Designing a minibinder for a ubiquinol-cytochrome c chaperone domain

The target is a ubiquinol-cytochrome c chaperone domain-containing protein from an Alphaproteobacteria bacterium, with this sequence: MFLSSLFRPSKLKADARTIYDAAVSQARTPDFYAQRSVPDTVDGRFDMIVLHVWLVLAHIRKAPDALQRQSGKLGQAIFDYMILDFDRNVRQIGISDVRVGKHMKAMAKAFYGRLDAYDTAIEAATLEDALKRNVFGKVDIDLETLDIQSKFLADYVRKQADFLGEQGYEPLLDGKIAFLGEIVKKSR

The starting binder has 65 residues: MEIFFLKYYPGYKDMKVRGIPVDDYVWLIIRLKKDDSPDIYVYRIDKKDFSEEIVEEIIEEVLKQ

The site is a helical surface of the target. It offers hydrophobic and aromatic side chains (F79, I83, L84, V100, M104, A108, Y112) among acidic ones (D80, D87, D97, D116) and basic ones (R91, K105, K109). The binder meets it mainly with three strands: the first carries R18, I20 and V22, the second Y25, W27, I29 and R31, and the third I40, V42 and R44. All structures and binding effects described here are computed predictions, not measurements.

Variant 1. What's the likely effect of Y25H and V42Q on the starting binder? Result: Likely a large loss in binding. In the starting design, binder Y25 hydrogen-bonds to target D87 and R91, while binder V42 rests against target M104 and K105. Histidine has a shorter reach than tyrosine, and glutamine brings a polar amide to a largely nonpolar contact. Either might matter, but the variant cannot be placed reliably on the target, so its contacts are unknown.

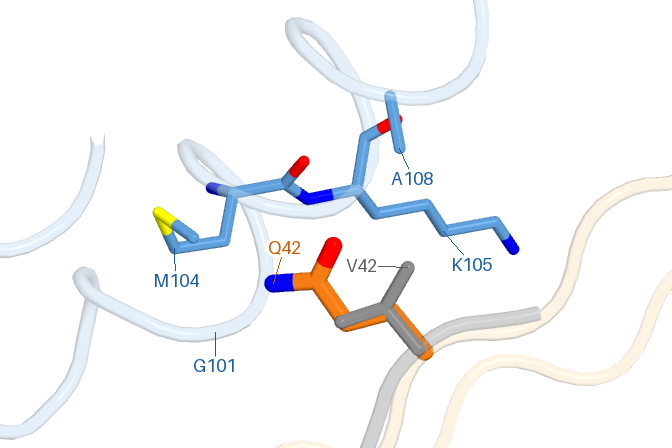
V42Q, overlaid on the earlier pose near target M104 and K105, with the old side chain gray, the new one orange and target residues blue. Only one of the repeated predictions is pictured each time, with dashes for its possible hydrogen bonds; only those that persist from model to model count as bonds in the text.

Variant 2. Does predicted binding rise after F4L and R18E? Result: No, it falls. Binder position 4, in a loop, has no lasting contact with either side chain. Binder R18 lies along target Q76 and F79 and forms a salt bridge with D80. The glutamate keeps the F79 contact and finds a hydrogen bond to target Y112, but loses Q76 and D80, and the binder settles in a different position. Placing a negative charge near an aspartate is the likelier cause.

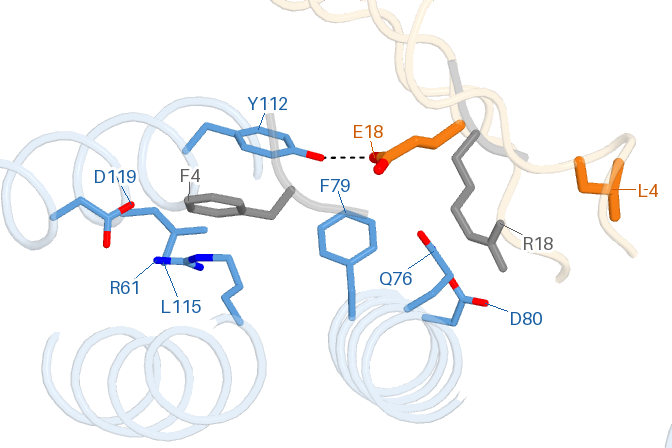
R18E and F4L, with target residues including Q76, F79, D80 and Y112.

Variant 3. Is the binder expected to attach better after I20M and Y25A? Result: No, it is expected to attach far less well. Binder I20, on the first strand, sits against target D80 and I83, and methionine replaces its branched shape with a longer, more flexible one. Alanine at binder position 25 removes both the ring and the hydroxyl that reach target D87 and R91. No dependable arrangement of the complex emerges, and the two effects cannot be separated.

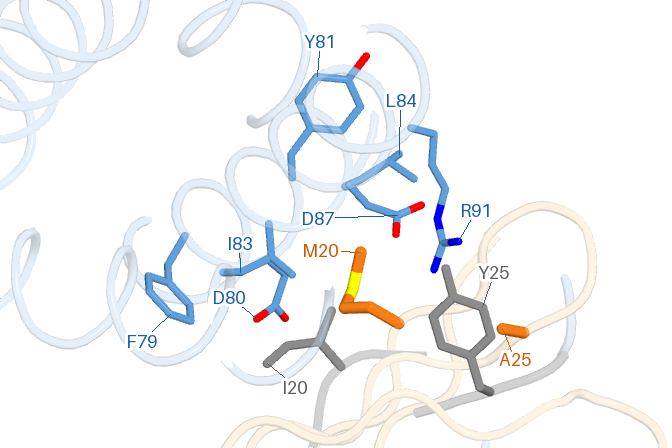
I20M and Y25A, with target residues including D80, I83, D87 and R91.

Variant 4. What's the likely effect of I20V and K33R? Result: Likely a gain in binding. Binder V20 keeps the contacts with target D80 and I83 using one carbon fewer. On the second strand, binder K33 has no regular partner, whereas R33 forms a salt bridge with target D116 and binder R31 gives up its own. Since one bridge replaces another, the contacts do not clearly explain the gain. This becomes the best design so far, and both substitutions carry forward.

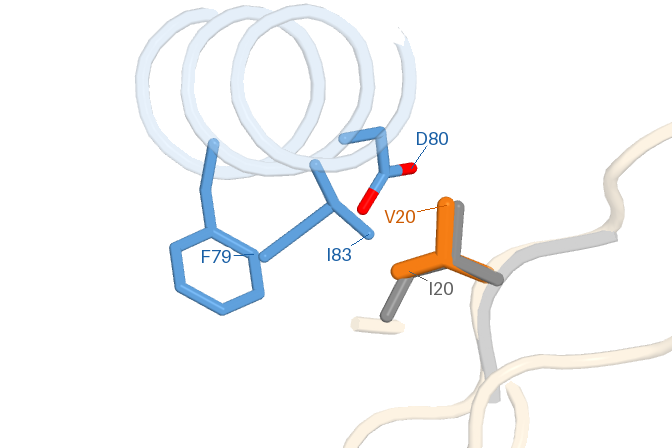
I20V, with target F79, D80 and I83.

Variant 5. Does predicted binding rise after R18E and V20A? Result: No, it falls. Binder E18 again keeps target F79 while losing Q76 and the salt bridge with D80. Binder A20 still touches target D80 and I83, but the binder moves, and its I40 loses contact with target A108. Two setbacks sharing R18E suggest that the positive charge is useful here, although each includes a second substitution.

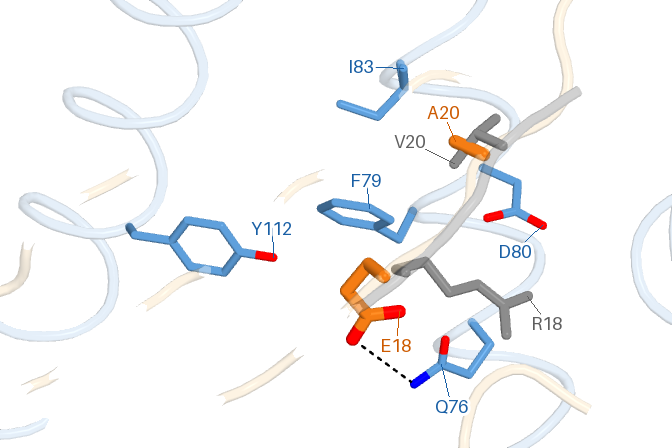
R18E and V20A, with target Q76, F79, D80, I83 and Y112.

Variant 6. Is the binder expected to attach better after I29P and D36Y? Result: No, it is expected to attach far less well. Binder I29 covers target F79 and I83, while binder D36, in a loop, only grazes target D116. The variant has no reliable placement. Proline lacks the backbone NH used to pair strands, so it could disturb the second strand as well as shrink a hydrophobic contact. The bulky tyrosine may also contribute.

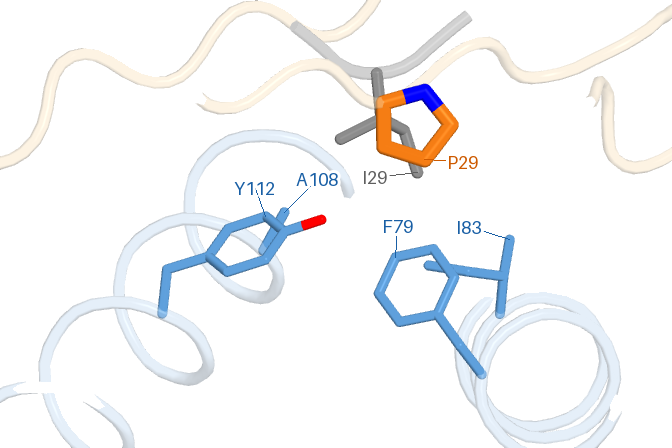
I29P, with target F79, I83, A108 and Y112.

Variant 7. What's the likely effect of P21G and R44M? Result: Likely a large loss in binding. Binder R44 forms a salt bridge with target D97 and a hydrogen bond to its backbone, and the methionine side chain can supply neither. Binder P21 only brushes target L84, but glycine could loosen the first strand. Both explanations remain open, because the predicted complex is too uncertain to inspect.

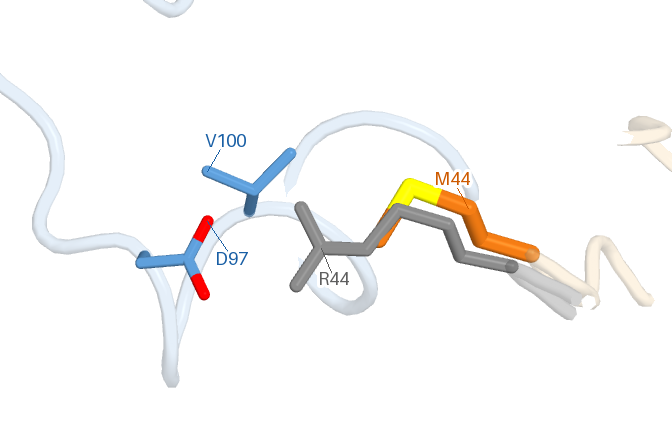
R44M, overlaid on the earlier pose near target D97 and V100.

Variant 8. Does predicted binding rise after P38S and I40V? Result: Yes, it rises. Binder P38, on the third strand, makes only slight contact with target D116. Serine offers a hydroxyl and a free backbone NH, and S38 hydrogen-bonds to D116 through both side chain and backbone. Binder V40 retains the isoleucine's contacts with target A108, K109 and Y112, and the D116 salt bridge passes from binder R33 back to R31. The new hydrogen bonds are a plausible source of the gain, though the smaller valine may help too. Both substitutions join I20V and K33R in the best design so far.

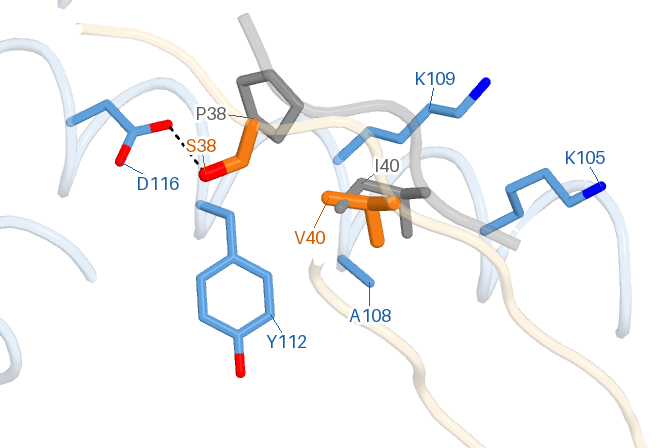
P38S and I40V, with target residues including A108, K109, Y112 and D116.

Variant 9. Is the binder expected to attach better after Y25D and R31M? Result: No, it is expected to attach far less well. Aspartate at binder position 25 gives up the tyrosine's hydrogen bonds to target D87 and R91 and may be repelled by D87. Binder R31 leans on target Y112 and pairs with D116, and methionine has no charge for that pairing. With no trustworthy model of the complex, neither substitution can be singled out.

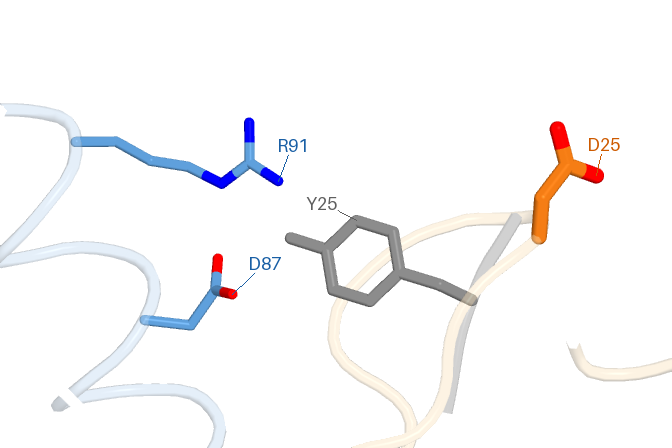
Y25D, overlaid on the earlier pose near target D87 and R91.

Variant 10. What's the likely effect of Y25L and S37G? Result: Likely a large loss in binding. Binder L25 cannot hydrogen-bond to target D87 or R91 and merely skims R91. Binder position 37, in a loop, stays in faint contact with target D116. The binder also changes position, and its R44 loses the salt bridge with target D97. Glycine might loosen the loop leading into the third strand, so the missing tyrosine need not be the cause.

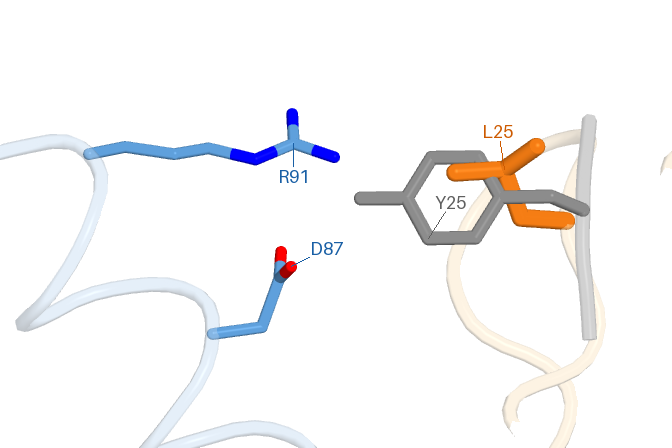
Y25L, with target D87 and R91.

Variant 11. Does predicted binding rise after D23Y and V42Q? Result: No, it falls sharply. Binder D23, in a loop, now only grazes target R91, though tyrosine removes a complementary charge and adds bulk. Binder V42 rests on target K105. As in variant 1, a design carrying Q42 cannot be placed with confidence, which hints that a longer, polar side chain suits this spot poorly.

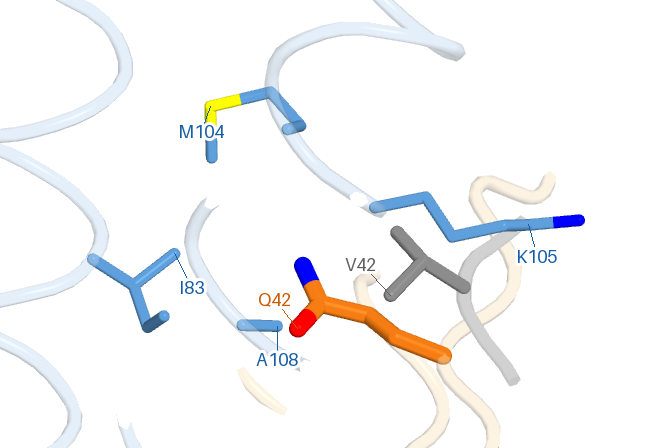
V42Q, overlaid on the earlier pose near target I83, M104, K105 and A108.

Variant 12. Is the binder expected to attach better after W27Q and S38H? Result: No, it is expected to attach far less well. Binder W27 spreads over target I83, V100, G101 and M104 and hydrogen-bonds to D87. Glutamine can donate a hydrogen bond but cannot match that broad ring surface. Histidine, meanwhile, replaces the small binder serine that engages target D116. Two sets of contacts are at risk together, and no reliable complex is predicted.

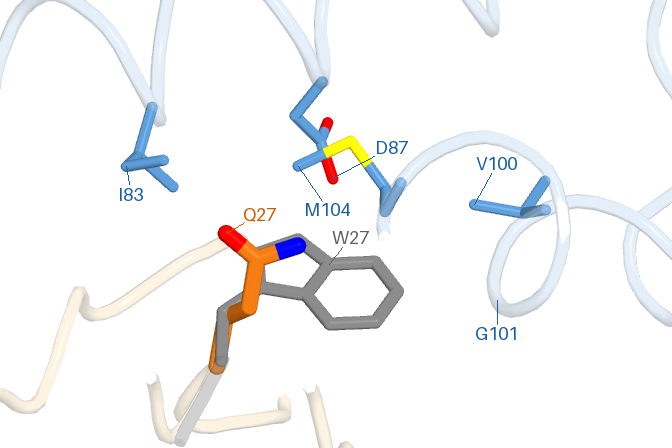
W27Q, overlaid on the earlier pose near target I83, D87, V100, G101 and M104.

Variant 13. What's the likely effect of R31M and V42E? Result: Likely a large loss in binding. Binder M31 again removes the charge that pairs with target D116. A glutamate at binder position 42 could in principle pair with target K105, but it would also sit close to target M104, where shedding water may be costly. The binder's placement is uncertain, so these remain inferences.

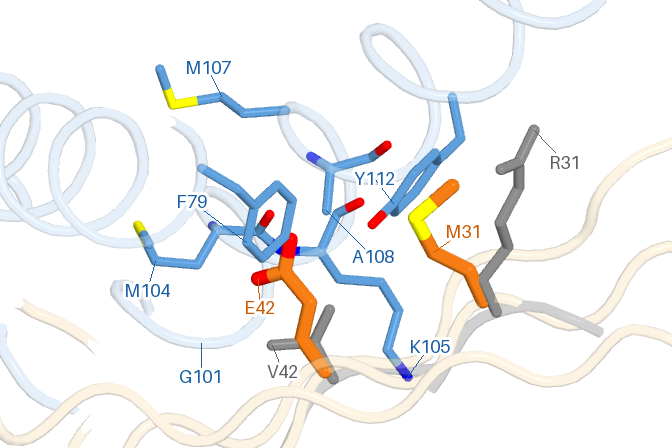
V42E and R31M, overlaid on the earlier pose near target residues including M104, K105 and Y112.

Variant 14. Does predicted binding rise after I29L and R31W? Result: No, it falls. Binder L29 keeps target I83 but loses F79, which binder V20 now touches. Binder W31 keeps target Y112 but cannot form the salt bridge with D116. Binder R33 takes over that bridge, yet both hydrogen bonds from binder S38 disappear. The stand-in contacts apparently do not make up for those lost.

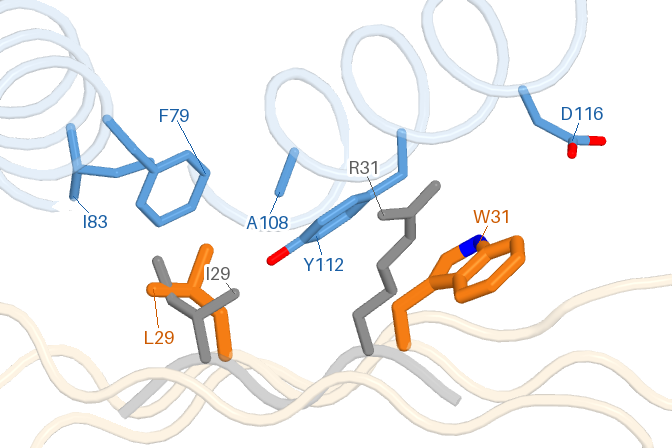
I29L and R31W, with target F79, I83, A108, Y112 and D116.

Variant 15. Is the binder expected to attach better after E2W and Y25L? Result: No, it is expected to attach about as before. Binder position 2, in a loop, has no lasting target contact either way. Binder L25 again loses the hydrogen bonds to target D87 and R91. Those bonds therefore seem dispensable, unless W2 compensates in some unseen way, and the loss in variant 10 may owe more to S37G or to that combination. Neither substitution is kept.

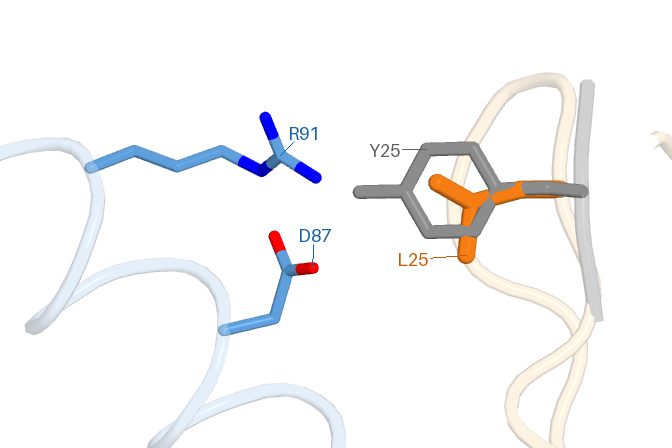
Y25L, with target D87 and R91.

The best design overall is variant 8, which carries I20V, K33R, P38S and I40V. It has a confidently modelled interface and is predicted to bind far better than the start. Its sequence is: MEIFFLKYYPGYKDMKVRGVPVDDYVWLIIRLRKDDSSDVYVYRIDKKDFSEEIVEEIIEEVLKQ

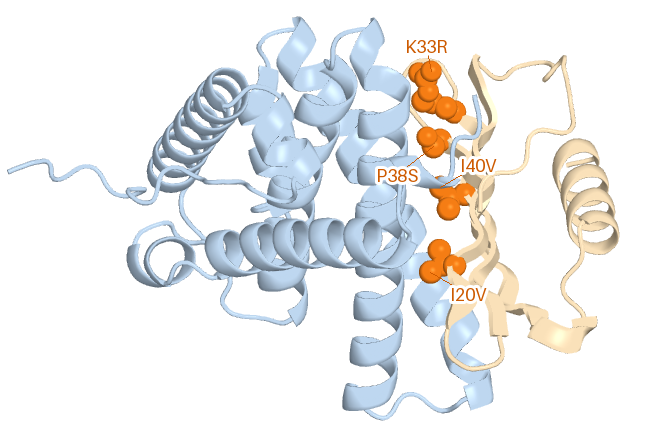
The final complex, with the target pale blue, the binder pale orange and the side chains that differ from the start as orange spheres.

What does this target want from a binder? Since substitutions come in pairs, lessons about single positions are provisional. The predictions favor a hydrophobic center, with binder W27 over target I83, V100, G101 and M104, and binder I29 over target F79 and I83. Compact valines at binder positions 20, 22, 40 and 42 fill in around it.

They also favor partners for the target's aspartates: binder R18 for D80, R44 for D97 (despite the like charge of nearby target R91), and R31 for D116, supported by a small hydrogen-bond donor such as S38. Binder Y25 links target D87 and R91, although leucine appears tolerable there in one setting.

The predictions argue against a negative charge at binder position 18, longer polar side chains at 42, proline at 29, and giving up the ring at 27 or the arginines at 31 and 44. Glycine at binder position 21 or 37 also calls for caution, even though those positions have little contact with the target.